# A minibinder against a ribonuclease P protein component

The target is the ribonuclease P protein component from a Planctomycetaceae bacterium.

Target sequence: MTQRFLFRPHQRLRTAADYQLVYDAGFRAGDQTLLVFVRPNGLDWSRLGTSVSRKHGNSVVRHRLKRWIREAFRLQQFDLPVGYDLIVIPRQGNIASQEEVHRALPFVVKRAIKRIPASDQSASSNND

Starting binder sequence: QDYDYAMGLMFYFRARLQGYSLSEKIEYARERIEYYEKNGDSGSEEVQDILSALELLLEILEEEEADQQ

In silico complex, binder last:
Amino acid sequence: MTQRFLFRPHQRLRTAADYQLVYDAGFRAGDQTLLVFVRPNGLDWSRLGTSVSRKHGNSVVRHRLKRWIREAFRLQQFDLPVGYDLIVIPRQGNIASQEEVHRALPFVVKRAIKRIPASDQSASSNND
Amino acid sequence: QDYDYAMGLMFYFRARLQGYSLSEKIEYARERIEYYEKNGDSGSEEVQDILSALELLLEILEEEEADQQ
């Protein structure tokens, strides 16, 4: 196997409707680096969406932040919980490096998942 | 939260464009971004929130278009 850390199209949160479902569910957590929304998706994999606004900078800066988030997800996918749709939002003005995003992502995701009530987890086909 | 407002506003635009084709939605978002960049008050929080919402929408729609290619 020549590639272990792939980011395939099916691992992307793909539509505005999917973004809306995650946002409306309201399960979220944050730290000084990231804000993360999560929702059980009923799949055998997690999907990543990003939300990066003009408050972070110009298009070059925004593309870089999105790349850092995608790389953090891609490289840590075997350590992240499975079966969730994620929206990852960088905090305004606090991110100096790719390492900060990489370090923050697993902790913030896991905290956001802990906010999901048991009733909503049963809707995702009896995952742990 | 500023991120919460921009996403809510993005969903408002999504609802307004119900029934449009993917290419029509992309074109709408691009035209409205250009309009506000040219004519909007860049110091206005409302204009920046609108731009952020339209740009998020456009990003999602462009990725959706690319996935269909």

All structures and outcomes here come from computed predictions, not from measurements of binding.

## The contact faces of helices 1 and 3

The first candidate carries S52R+D67I in binder helix 3, and predicted binding is reduced. No reliable pose emerges, so the new contacts are unknown. In the starting binder, S52 lies loosely beside target S53 and R54, while D67 forms salt bridges with target R12 and R14. Adding a positive charge and removing a negative one probably suits this basic surface poorly, though either mutation could be responsible. The starting binder remains the parent sequence.

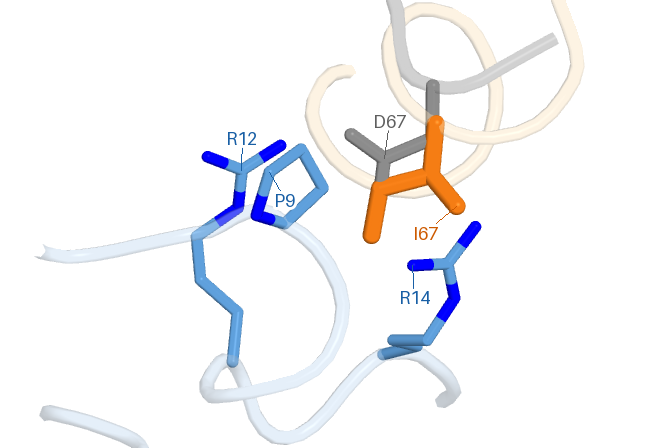
D67I near target P9, R12 and R14, with the candidate laid onto the earlier pose; the old side chain is gray, the new one orange and target residues blue. In every panel, a dashed line is a polar contact in that particular model; the discussion ignores those that don't recur across predictions.

With R14A in binder helix 1, predicted binding is greatly improved. The arginine packs against target A16 and A17 and hydrogen-bonds to Q20, whereas alanine only grazes A16. Binder Y3 and D4 also give up contacts. Since the gain comes despite these losses, a plausible inference is that the long side chain keeps the binder from settling well against this target helix. This candidate becomes the parent sequence.

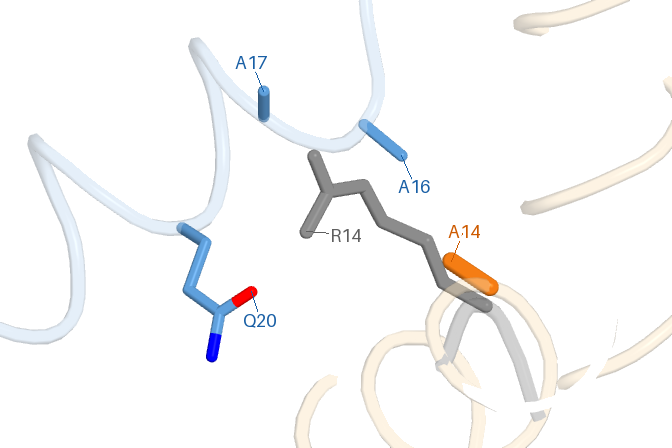
Binder R14A beside target A16, A17 and Q20.

Y3F+A14L reduces predicted binding. In the binder's N-terminal loop, F3 packs against target Y23, which the tyrosine only brushes, and L14 packs against target A16. Yet binder S52 loses its contacts with target S53 and the R54 backbone, and binder E55 loses its salt bridge to target R62. Bulk at position 14 may shift the binder, although Y3F could contribute. Neither mutation is kept.

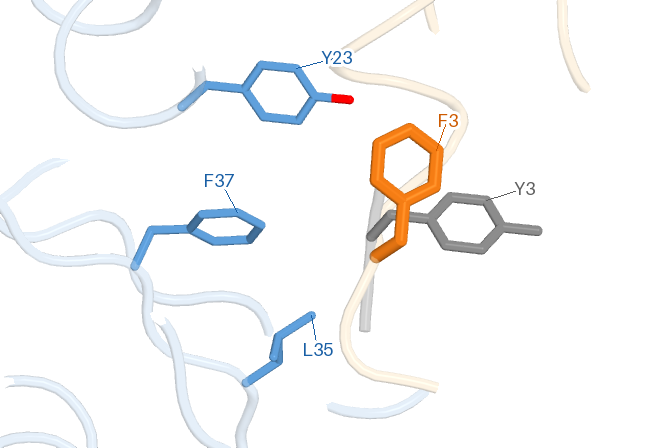
Binder Y3F with target Y23, L35 and F37.

## Polar contacts with the basic surface

Predicted binding is also reduced by D2S+E63D. Binder D2, in the N-terminal loop, forms a salt bridge with target R91, while serine instead rests against target K55. In helix 3, D63 makes a salt bridge with target R12, where glutamate only packs. The new charge pairing may not repay the lost one, but the two effects cannot be separated. The parent sequence stays.

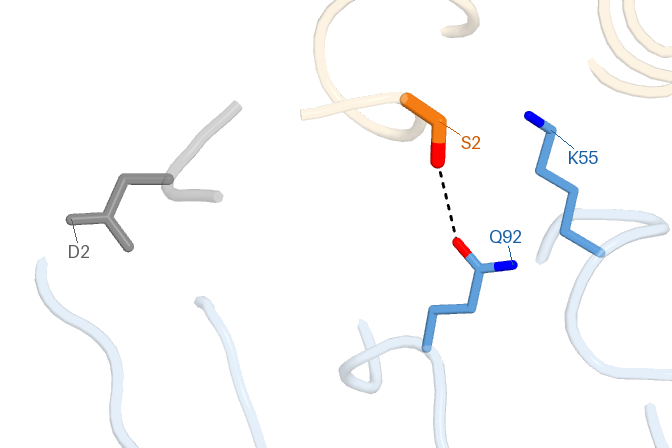
Binder D2S with target K55 and Q92, the old binder laid onto the new pose.

S52E alone greatly reduces predicted binding and is discarded. The binder serine packs against target S53 and hydrogen-bonds to the backbone of R54. Glutamate hydrogen-bonds to S53 and reaches K55 for a salt bridge, but gives up the backbone bond, and binder M7 loses its packing on target I87. Even on a basic target, a close fit to the backbone seems worth more here than another charge pair.

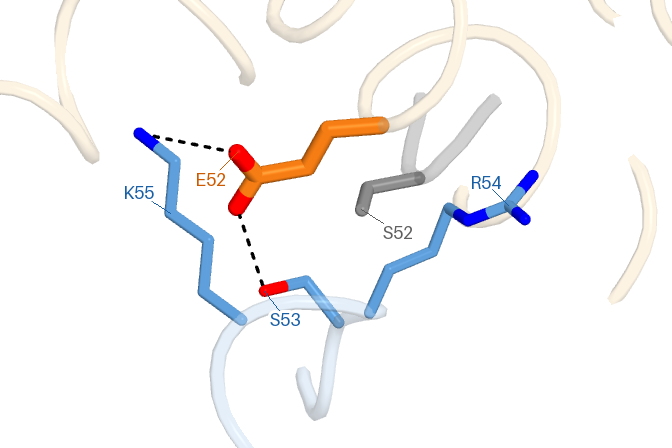
Binder S52E beside target S53, R54 and K55.

For A14R+E65A, predicted binding is again sharply reduced. Binder position 65, in helix 3, has no lasting target contact with either side chain. The restored arginine regains target A16, A17 and Q20, but the contacts of binder S52 and the bridge from binder E55 to target R62 disappear, as they do in the leucine candidate. This supports a need for a small residue at position 14, and the parent sequence keeps its alanine.

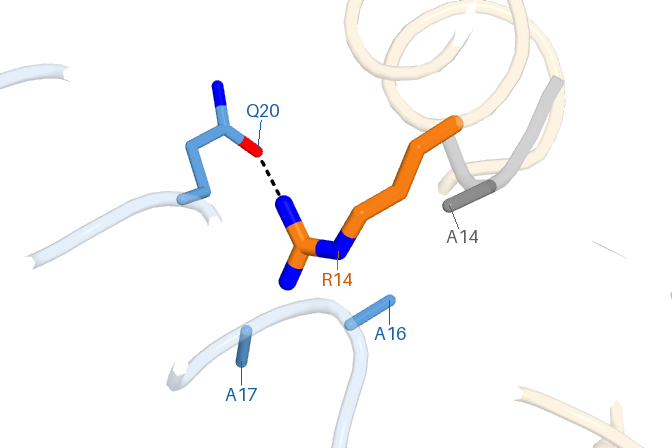
Binder A14R against target A16, A17 and Q20.

The helix 3 pair Q48L+E59N reduces predicted binding. Leucine packs against target R54 and K55, where glutamine only skims R54. Neutral N59, however, hardly reaches target K66, the salt-bridge partner of E59. Losing that pairing is the likelier cause, though it is not tested alone. Both mutations are dropped.

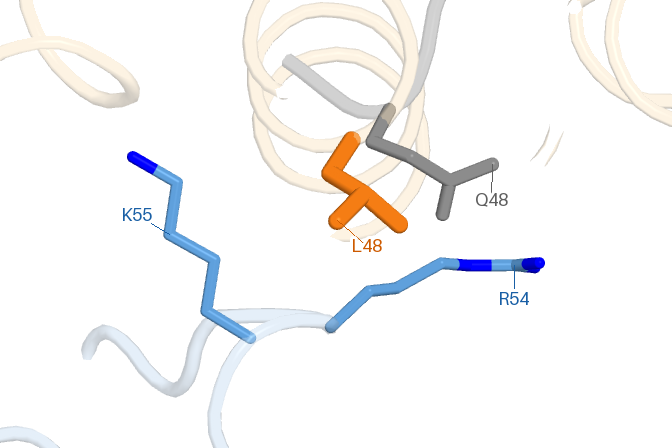
Binder Q48L next to target R54 and K55.

## The start of helix 1 and the preceding loop

With A6P+E27A, predicted binding is improved. Binder position 6, early in helix 1, only grazes target S53 before and after, and position 27 in helix 2 stays out of steady contact. The backbone of binder D4 regains a hydrogen bond to target Y23. Proline may stiffen the start of the helix and help position the loop, but the local contacts do not explain the gain. Both mutations enter the parent sequence.

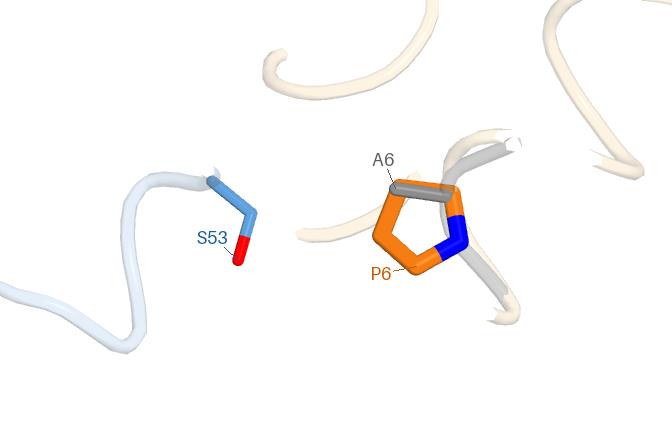
Binder A6P near target S53.

D4Y+E45D improves predicted binding further. Like the aspartate, binder Y4 hydrogen-bonds to target Y23 through its backbone, hydrogen-bonds to S51 and packs on I89. It adds packing on S51 and a hydrogen bond to the S53 backbone. In helix 3, the shorter D45 still touches target K55 but loses the salt bridge, while binder M7 and L56 gain packing on target Y19. Tyrosine, offering both a broad ring and a hydroxyl, is the more plausible source of the gain, although it is not isolated. The pair is carried forward.

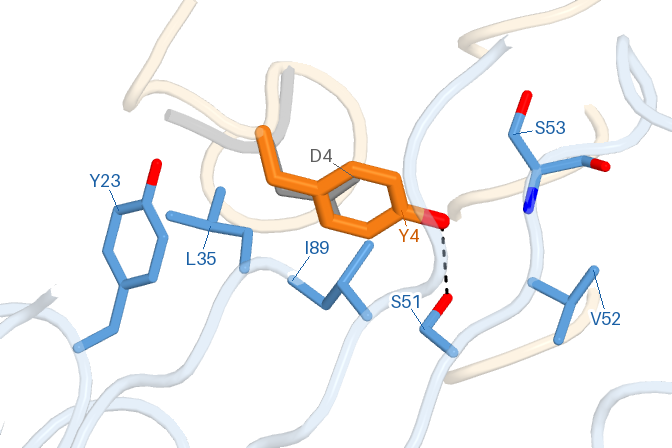
Binder D4Y among target Y23, L35, S51, V52, S53 and I89.

## The edges of the interface

Q48M+D67E leaves predicted binding essentially unchanged. Binder M48 packs against target R54 as well as K55, which glutamine already touches. Binder E67 preserves the salt bridge to target R14 and adds packing there. The extra contact brings no evident benefit, so the parent sequence stands.

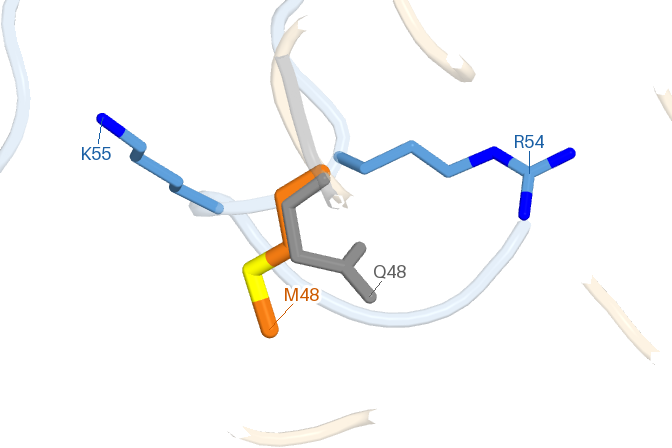
Binder Q48M alongside target R54 and K55.

Predicted binding is likewise unchanged with G40F+D67E. Binder position 40, in the loop between helices 2 and 3, makes no steady target contact as glycine or phenylalanine. E67 again pairs with target R14, suggesting that either acidic side chain serves. Neither mutation is adopted.

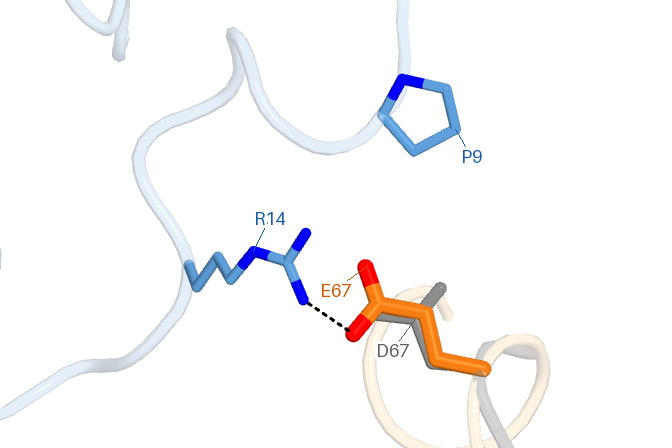
Binder D67E near target P9 and R14.

## The N-terminal loop and the middle of helix 3

Y3E on its own reduces predicted binding. Binder Y3 lies lightly against target Y23 and L35, whereas glutamate turns to R91 and Q92, forming a salt bridge with the former and a hydrogen bond to the backbone of the latter. Meanwhile binder Q1 loses its backbone hydrogen bond to target R91, and binder D2 loses its backbone bond and packing with target R28. The new contacts appear to come at the expense of the loop's existing ones, and the mutation is set aside.

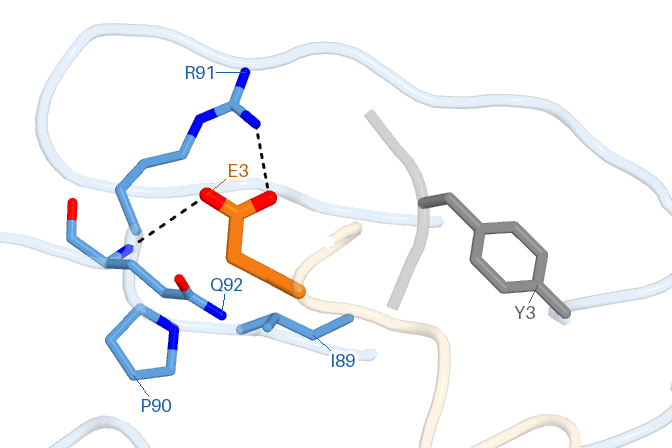
Binder Y3E with target I89, P90, R91 and Q92, the old binder laid onto the new pose.

When the mutations are Y3E+G8I, predicted binding is about the same as for the parent sequence. Binder E3 now hydrogen-bonds to target Y23 and pairs with R28. In helix 1, I8 packs against target Y23, where glycine offers no steady contact. Isoleucine thus seems to offset the cost of Y3E, through its own packing or by changing how the loop lies. With no net gain, the pair is not kept.

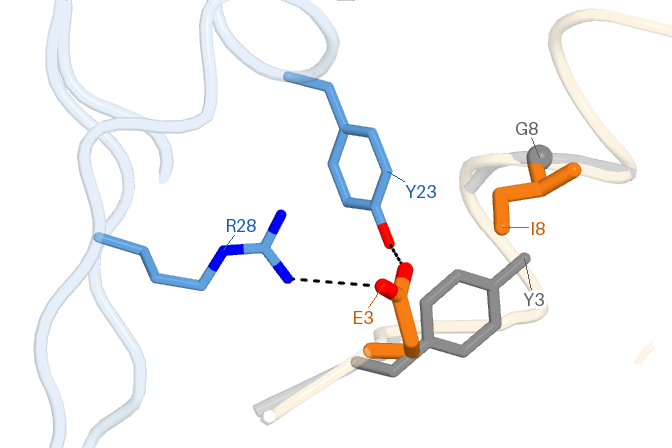
Binder Y3E+G8I beside target Y23 and R28.

S52T+D67E also leaves predicted binding unchanged. Threonine retains a hydroxyl, keeps the hydrogen bond to the target R54 backbone and adds packing on S53. Binder E67 maintains the salt bridge to target R14. Both mutations preserve the existing chemistry, and the parent sequence continues as it is.

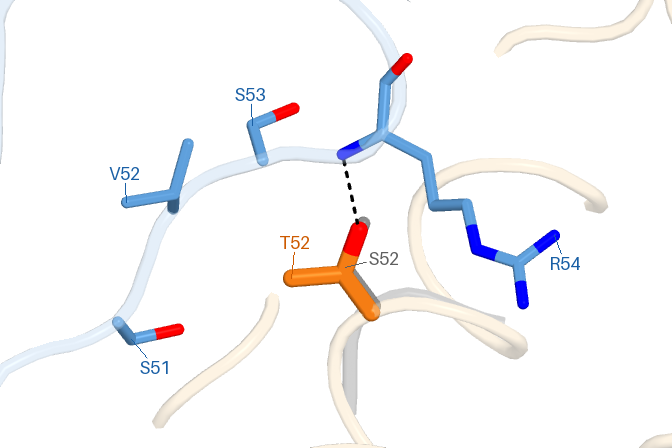
Binder S52T along target S51, V52, S53 and R54.

Predicted binding is greatly reduced with D2E+S52G. Binder E2 keeps the salt bridge to target R91 but loses the backbone hydrogen bond and packing with R28. Glycine cannot supply the hydroxyl that bonds to the target R54 backbone, and it may also destabilize helix 3. Binder E55 loses its bridge to target R62 as well. Either mutation may contribute, but the result fits a preference for a small hydroxyl side chain at position 52. Both are discarded.

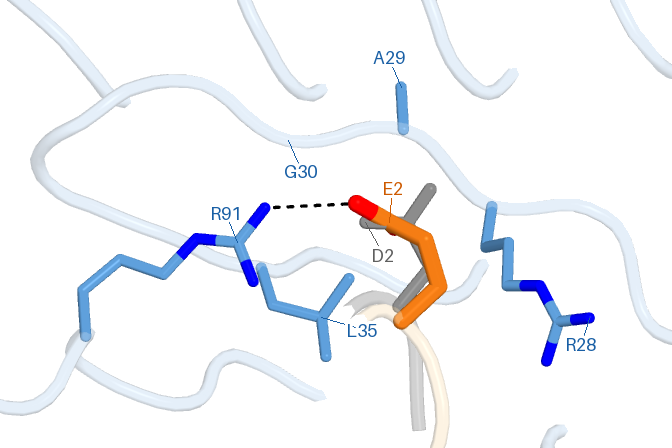
Binder D2E near target R28, A29, G30, L35 and R91.

With Q48K, predicted binding is unchanged. The binder lysine packs against target R54 and K55, much as methionine does, while binder D2 loses its packing on target R28. Tolerance of a positive charge beside two basic residues suggests that position 48 is exposed and undemanding. The mutation is not retained.

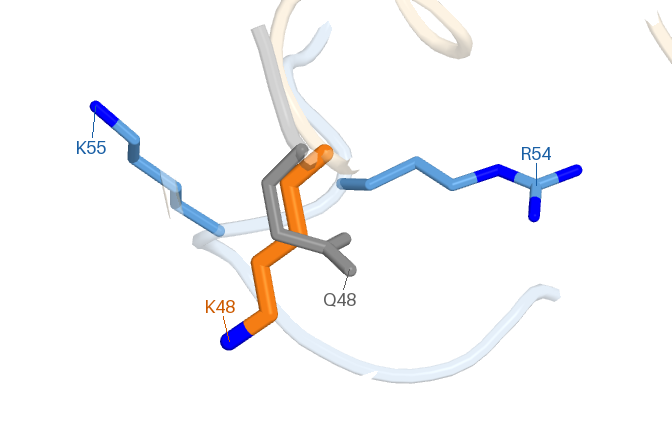
Binder Q48K beside target R54 and K55.

## What the target wants from a binder

The best design carries D4Y+A6P+R14A+E27A+E45D. Its interface is confidently modelled, and predicted binding is greatly improved over the starting binder.

Final binder sequence: QDYYYPMGLMFYFAARLQGYSLSEKIAYARERIEYYEKNGDSGSDEVQDILSALELLLEILEEEEADQQ

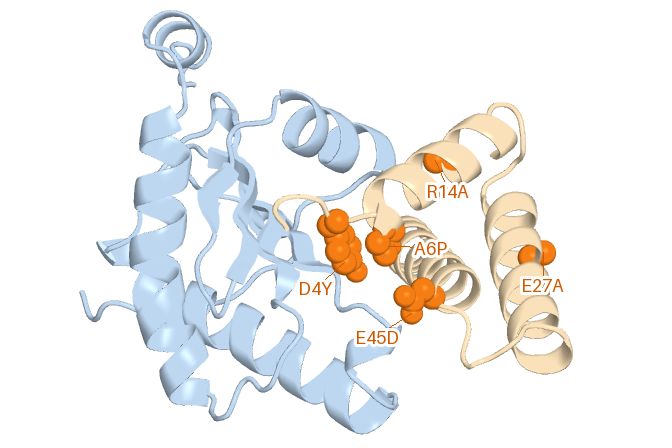
The final complex, with the target pale blue, the binder pale orange and side chains that differ from the start shown as orange spheres.

The predictions favor a hydrophobic center surrounded by acidic partners for the target's basic residues. Binder M7, M10, F11, L56 and I60 gather around target Y19, extending to T15, A16, Y23 and I87, although none is varied here. Around them, binder D2 pairs with target R91, E37 with R54, D49 with K55, E55 with R54 and R62, E59 with K66, and D67 with R14.

The clearest predicted preferences are for a small residue, alanine, at binder position 14, and for serine or threonine at 52 to hydrogen-bond to the target R54 backbone. Tyrosine at 4, lying against target S51 and I89, and proline at 6 are also favored, though each is tested only with a second mutation. Position 48 accepts several side chains, and 67 accepts either acid.

The predictions argue against bulk at 14, charged residues or glycine at 52, and glutamate alone at 3. Candidates that remove the acid at 2, 59 or 67 also fare worse, each alongside another mutation. On this target, a new contact is a poor trade when it displaces a backbone hydrogen bond.